Interviewer: The target is a DUF2004 domain-containing protein from Clostridium: MNKSGIIKFLNENELSDIQEIEYKEGLVLRFFYDFDDVELDGAKAYSNEESDYEEESAEWYSEFFLPYLNDTAIDNVTDIVDELNEEFGVETQFISYDIDSSNYSYNEFVAVFFEGDKKIDIDDVMDELGL

The starting nanobody, numbered sequentially along the chain, is: DVQLVESGGGLVQPGGSLRLSCAASGRISDDWDTGWFRQAPGKEREFVVAILSSGVTIDAVSLEGRFTISRDNAKNTVYLQINSLRPEDTAVYYCASKDDSGNPRSLLSGRGAYWGQGTLVTVSS

Here is the predicted structure of the unmutated complex.
Amino acid sequence: MNKSGIIKFLNENELSDIQEIEYKEGLVLRFFYDFDDVELDGAKAYSNEESDYEEESAEWYSEFFLPYLNDTAIDNVTDIVDELNEEFGVETQFISYDIDSSNYSYNEFVAVFFEGDKKIDIDDVMDELGL
Amino acid sequence: DVQLVESGGGLVQPGGSLRLSCAASGRISDDWDTGWFRQAPGKEREFVVAILSSGVTIDAVSLEGRFTISRDNAKNTVYLQINSLRPEDTAVYYCASKDDSGNPRSLLSGRGAYWGQGTLVTVSS
Repeated sequence: MNKSGIIKFLNENELSDIQEIEYKEGLVLRFFYDFDDVELDGAKAYSNEESDYEEESAEWYSEFFLPYLNDTAIDNVTDIVDELNEEFGVETQFISYDIDSSNYSYNEFVAVFFEGDKKIDIDDVMDELGL
Repeated sequence: DVQLVESGGGLVQPGGSLRLSCAASGRISDDWDTGWFRQAPGKEREFVVAILSSGVTIDAVSLEGRFTISRDNAKNTVYLQINSLRPEDTAVYYCASKDDSGNPRSLLSGRGAYWGQGTLVTVSS
């Protein structure tokens, strides 16, 4: 498995602050999706249009704004990972963390990359690592 | 409250090695995640490496494995071994620690952790 190539690919697709987490098998990476102003403005516009709550109320954040950003990040990371899997001949599973209303400029991910003859489940990885 | 004291910084030549220490009052050993961060002049503080209470290590991939964390529970101390030092490693190095009841992501992101005051490492040609 081409670890340096995978890391380079993630960096080239603007995933940031890549960390390797020690694990018994596969390649376990943590990385961050940083939202740009267009994405943040879009989440605000969506939330104001779809919500009866006041902008920046607790419900506005929890029911509209933060889920929208989380979905945006998941969609983009999914696209990046699908291309990566094809190019490097690996399989990938990942999880995303909830976004904090006090700091929503990024979304955090943990992913495991492995060759297709292995049976690795990200939920088992997270449980074994205590993450 | 936890108090962290970094030591071991100094002036070193490129290609050299240095070991930093982070001594804690109390409970850095069994229940605490501990990490190292650094801040170069004019730059944002960046993550270097962490050791979780479980013993799992997490490394910034950009640092190419030159930084190794270890823990000595008997001394209540966490160490950072820096090898193959380069001028770009010049920075103030901070240790940070948080109990297991805290969010490990906060430590690794640098948020909500107890911080030491830092120790300066200067790598000069």

Designer: All structures and binding changes here are computed predictions, with nothing measured in a lab.

Interviewer: The first trial is T34S in the binder's CDR1, where Thr34 has no steady target contact. Would it make the binder better?

Designer: Probably not; it looks far worse, and no reliable complex is predicted. Contacts don't explain this, though threonine's methyl group may support the nanobody's own fold.

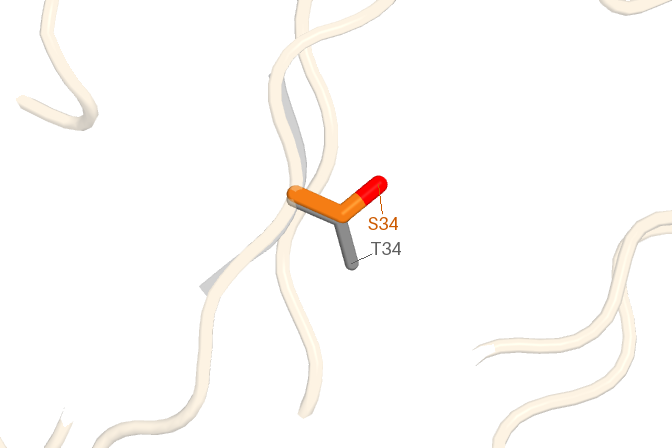
T34S, with no target residue near enough to draw; close-ups show old side chains gray, new ones orange and target residues blue. Each close-up shows one of several predicted models, with close polar atoms joined by dashes; some don't hold up in repeat predictions, and the text doesn't count them.

Interviewer: Ser54 in CDR2 grazes the target's Leu129. What does S54T do to binding?

Designer: Nothing notable; predicted binding holds steady. Threonine grazes Leu129 just as serine does, so we keep the starting design as the parent.

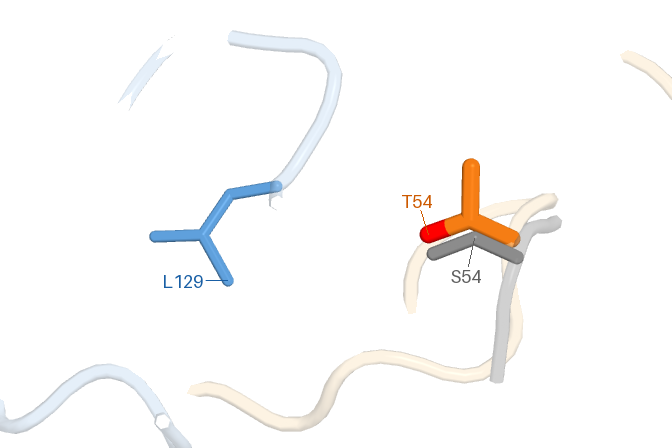
S54T beside target Leu129.

Interviewer: Arg105 in CDR3 has no consistent target contact. Could you check whether R105V gives the target a stronger partner?

Designer: No, a much weaker one is predicted, with no trustworthy docking. There is no specific lost contact to blame, but short, branched valine may suit this loop poorly.

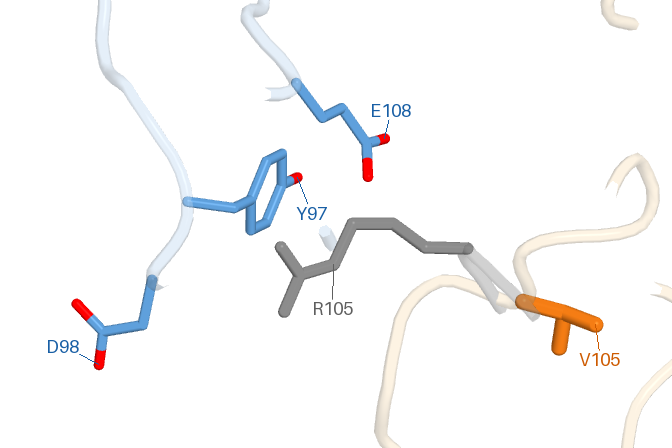
R105V with target Tyr97, Asp98 and Glu108.

Interviewer: Leu108, also in CDR3, has no settled contact either. Would L108I hurt how the binder sticks?

Designer: Yes, it's predicted to hurt badly, leaving the binder's placement uncertain. Isoleucine is about as large and hydrophobic as leucine, so shape may matter here.

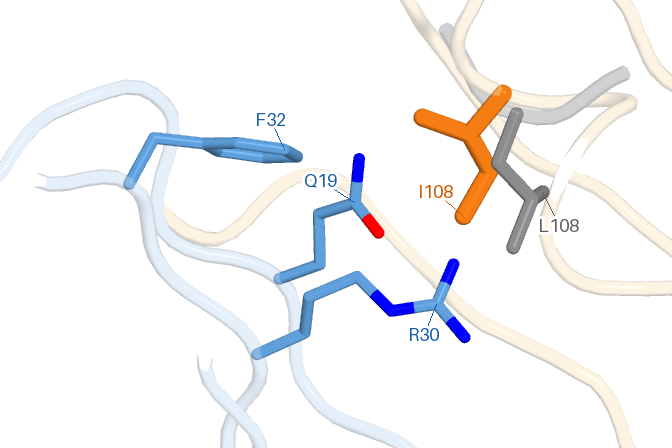
L108I overlaid on the parent's pose, with target Gln19, Arg30 and Phe32.

Interviewer: Would L108K, at that same leucine, be preferred over the parent?

Designer: No, the parent is expected to bind far better, and again no convincing complex emerges. Since both a charged replacement and a hydrophobic one fare badly, I infer that the loop depends on leucine's particular fit.

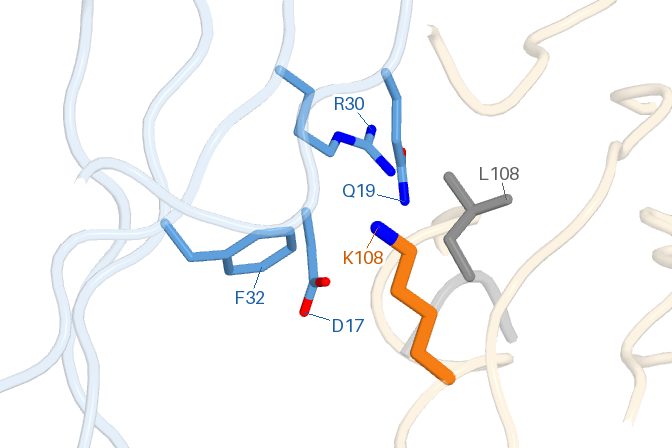
L108K overlaid on the parent's pose, with target Asp17, Gln19, Arg30 and Phe32.

Interviewer: Lys98, at the base of CDR3, makes no lasting target contact. Explain what K98L does to binding.

Designer: It enhances predicted binding, and the variant becomes the parent. Leu98 has no steady target contact either, so the benefit is presumably indirect. An uncharged, hydrophobic side chain might seat the loop better.

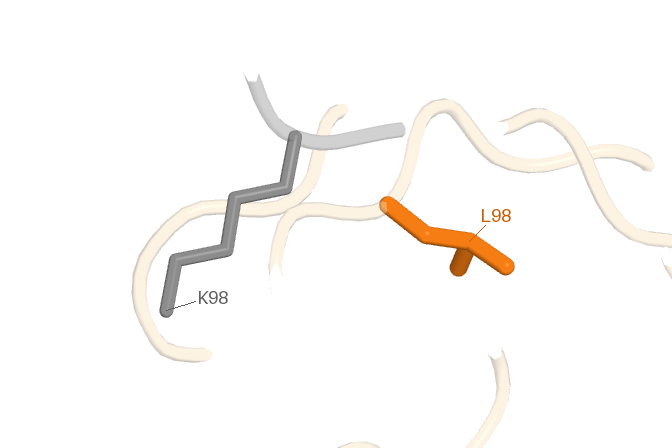
K98L, with no target residue near enough to draw.

Interviewer: Asp59 in CDR2 forms a backbone-to-backbone hydrogen bond with the target's Glu20. Would D59H make the binder better?

Designer: Probably not; it looks worse. Histidine keeps that bond, but the binder's Thr57 loses a backbone hydrogen bond to the target's Glu22. Removing an acid near glutamates sounds helpful, yet the bulkier ring may disturb the pairing with this target strand.

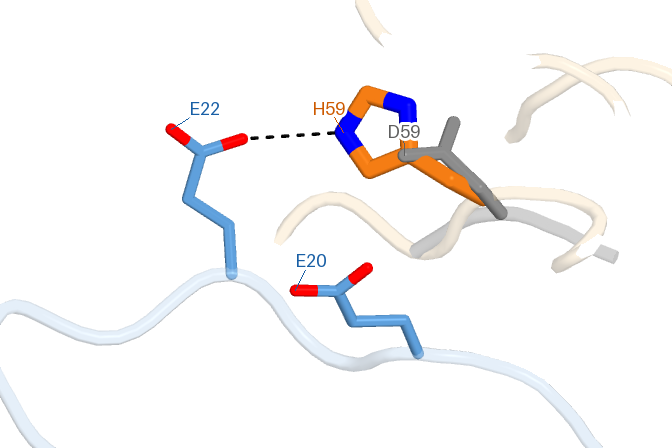
D59H with target Glu20 and Glu22.

Interviewer: Ser101 in CDR3 hydrogen-bonds through its backbone to the target's Arg30. What does S101I do?

Designer: Predicted binding stays about level, so the parent stays. The bond survives, as backbone bonds often can. The binder's Asp100 gains a salt bridge with Arg30 but also approaches the target's negative Glu108, and those effects may cancel.

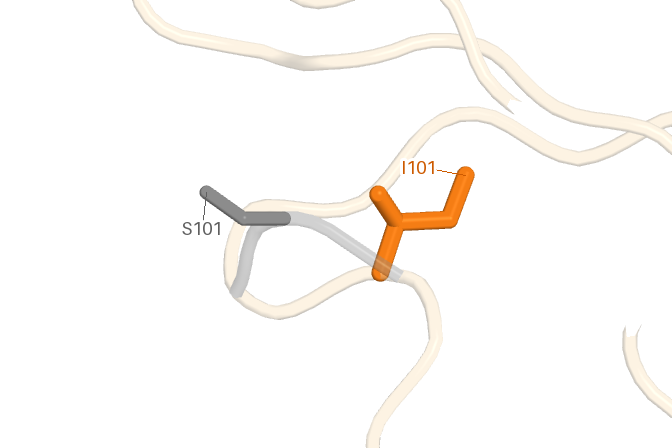
S101I with the parent overlaid on the variant's pose, and no target residue near enough to draw.

Interviewer: Pro104 in CDR3 brushes the target's Gln19 and Phe32. Does P104E give the target a stronger partner?

Designer: No, a far weaker one, by prediction. Glu104 lies against the target's Arg30 and forms a salt bridge with it, but the interface shifts. The binder's Phe47 leaves Gln19, Ile58 leaves Ile21, and Thr57 loses a backbone bond to Glu22, which also ends up near the like-charged Asp59. Some new packing appears, but apparently too little to make up for losing proline's constraint on the loop.

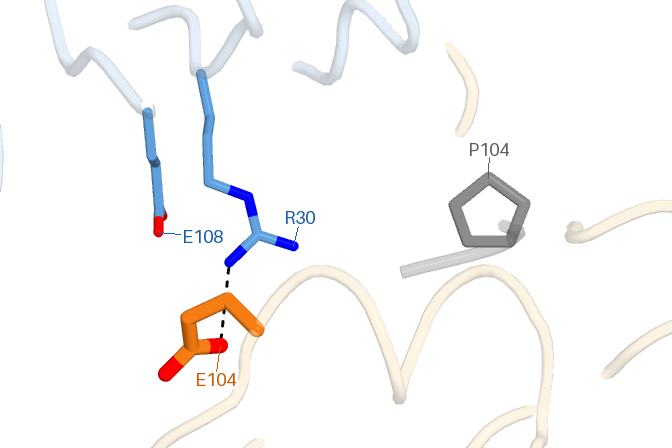
P104E with target Arg30 and Glu108, the parent overlaid on the variant's pose.

Interviewer: In this parent, Arg105 forms salt bridges with the target's Asp17 and Asp34, hydrogen-bonds to Ser16 and rests against Phe32 and Tyr106. Would R105V hurt here?

Designer: Yes, it's predicted to hurt greatly, and no dependable binding arrangement is found. Valine lacks both the charge and the reach for those interactions. Since it also fares badly in the starting design, the cause probably goes beyond these particular partners.

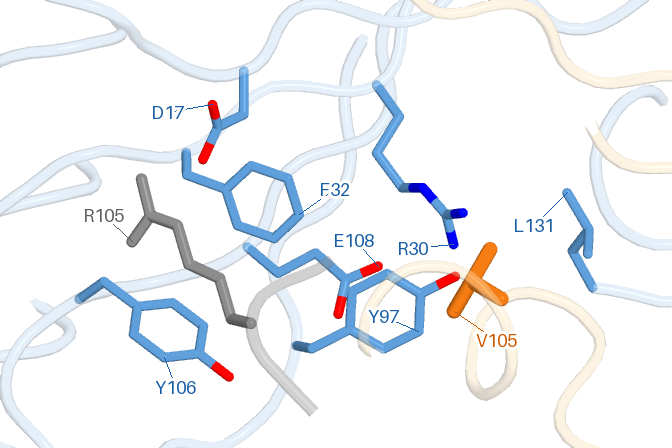
R105V overlaid on the parent's pose, with target residues including Asp17, Phe32 and Tyr106.

Interviewer: Val56 in CDR2 sits against the target's Leu129. Would V56A be preferred over the parent?

Designer: No; neither is predicted to bind better, so valine stays. Alanine only skims Leu129 and Glu22, suggesting that this hydrophobic contact contributes little.

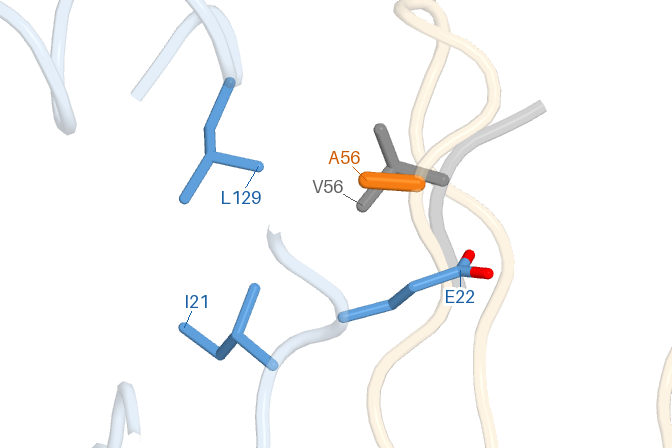
V56A with target Ile21, Glu22 and Leu129.

Interviewer: Back at Pro104, with its light touch on the target's Gln19 and Phe32, explain what P104F does.

Designer: It severely impairs predicted binding. The ring settles against the target's Arg30 and Leu131. The binder's Arg105 moves from Phe32 and Tyr106 to Tyr97 and Glu108, while Ile58 loses Gln19. As with glutamate, new contacts come with a rearranged interface, which suggests proline holds the loop's shape.

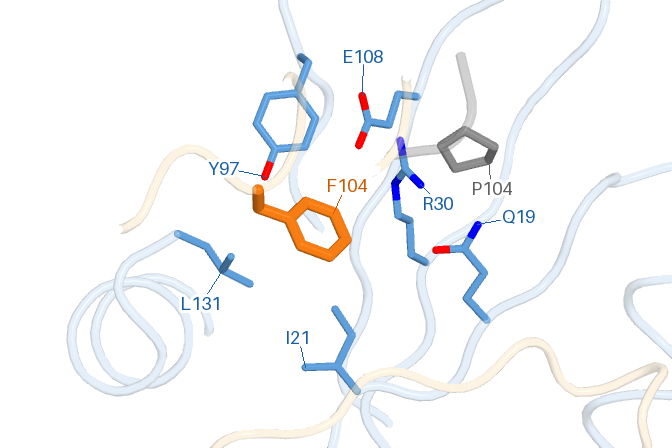
P104F with target residues including Arg30 and Leu131, the parent overlaid on the variant's pose.

Interviewer: Would R105F, replacing the arginine that bridges to the target's Asp17 and Asp34, make the binder better?

Designer: Probably not; it looks worse, though less drastically than valine. Phenylalanine nestles among the target's Ile21, Arg30, Tyr97, Val110 and Leu131, but the salt bridges are gone, and the binder's Asp59 nears the like-charged Glu20. A large side chain seems to recover some packing without replacing arginine's charge on this acidic target.

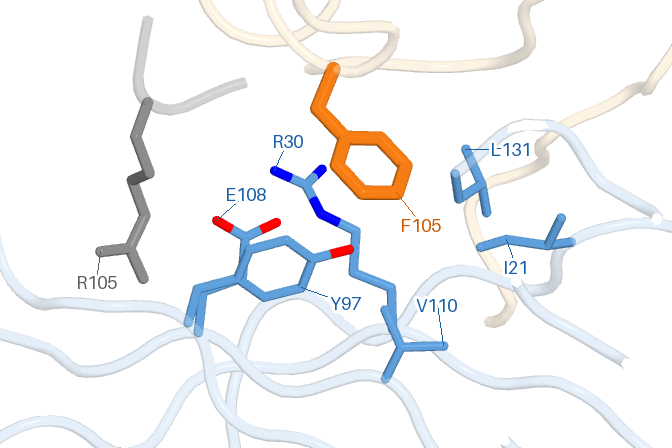
R105F with target Ile21, Arg30, Tyr97, Glu108, Val110 and Leu131, the parent overlaid on the variant's pose.

Interviewer: Ser54 still just grazes the target's Leu129. What does S54T do with K98L present?

Designer: It strengthens predicted binding, making K98L+S54T the parent. Thr54 has no steady target contact, so its contacts don't explain the gain. The same mutation is neutral in the starting design, so its value seems to depend on the surrounding sequence.

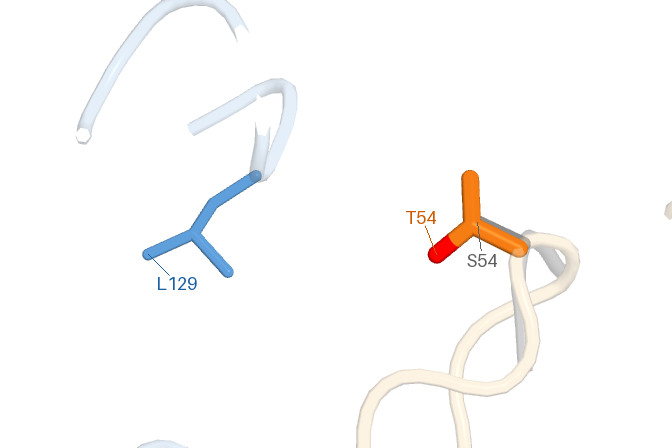
S54T in the K98L background, beside target Leu129.

Interviewer: Arg105 now lies against the target's Tyr97 and Leu131 and forms a salt bridge with Glu108. Does R105V give a stronger partner here?

Designer: No, a much weaker one is predicted, again without a credible complex. Arginine's modelled partners vary between parents, yet valine fares badly in each. I trust the preference for a long, positive side chain more than any one salt bridge.

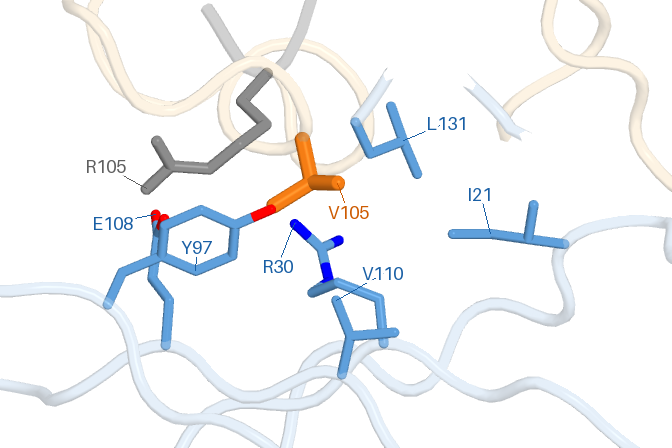
R105V with target residues including Tyr97, Glu108 and Leu131.

Interviewer: Pro104 now brushes the target's Gly130 and Leu131. Would P104L hurt?

Designer: Yes, it's predicted to hurt. Leucine makes fuller contact with Leu131, but like glutamate and phenylalanine it cannot restrain the backbone as proline does, which may matter more.

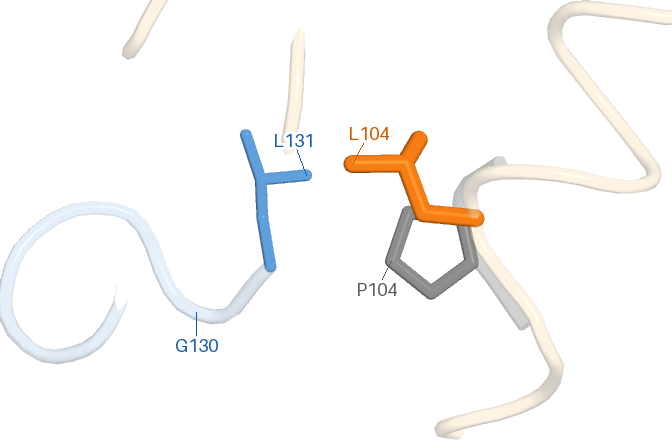
P104L with target Gly130 and Leu131.

Interviewer: Ser109 in CDR3 hydrogen-bonds to the target's Arg30. Would S109F be preferred over the parent?

Designer: No, the parent is expected to bind better. Phenylalanine loses the hydrogen bond and only skims the target's Tyr106, so a small polar side chain probably suits this spot.

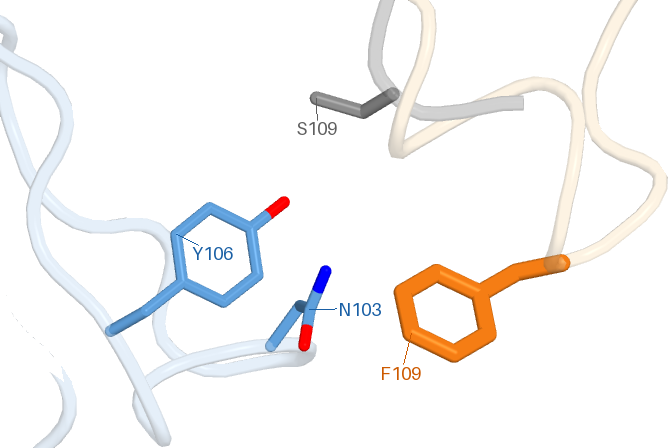
S109F with target Asn103 and Tyr106, the parent overlaid on the variant's pose.

Interviewer: Which design comes out best overall?

Designer: K98L+S54T, which has a confidently modelled interface and is predicted to bind far better than the start: DVQLVESGGGLVQPGGSLRLSCAASGRISDDWDTGWFRQAPGKEREFVVAILSTGVTIDAVSLEGRFTISRDNAKNTVYLQINSLRPEDTAVYYCASLDDSGNPRSLLSGRGAYWGQGTLVTVSS

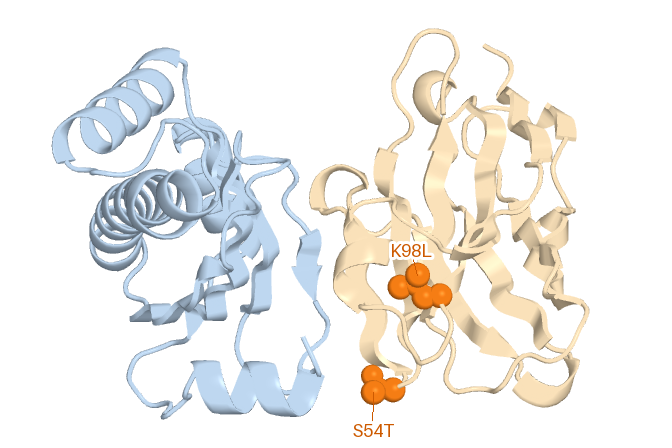
The final complex, with the target pale blue, the binder pale orange and the mutated side chains as orange spheres.

Interviewer: What does this target want from a binder?

Designer: The predictions favor backbone pairing along the target's Ile18 to Glu22. The binder's Thr57 bonds to Glu22, Asp59 to Glu20 and Val61 to Ile18. Hydrophobic Phe47, Ile58 and Val61 add packing around Gln19, while Val56 can shrink to alanine at little cost.

In CDR3, they favor long, positive Arg105 against the target's Tyr97, Leu131 and Glu108, with Leu108 resting on the target's Arg30 and small, polar Ser109 hydrogen-bonding to it. They also favor binder residues that seem to act indirectly: Thr34, rigid Pro104, Leu98 and, alongside Leu98, Thr54.

They disfavor removing the charge at binder position 105, replacing Pro104 or Leu108, trimming Thr34 to serine, or putting histidine at 59 or phenylalanine at 109. A new contact is a poor trade here if it unsettles the loop or the strand pairing.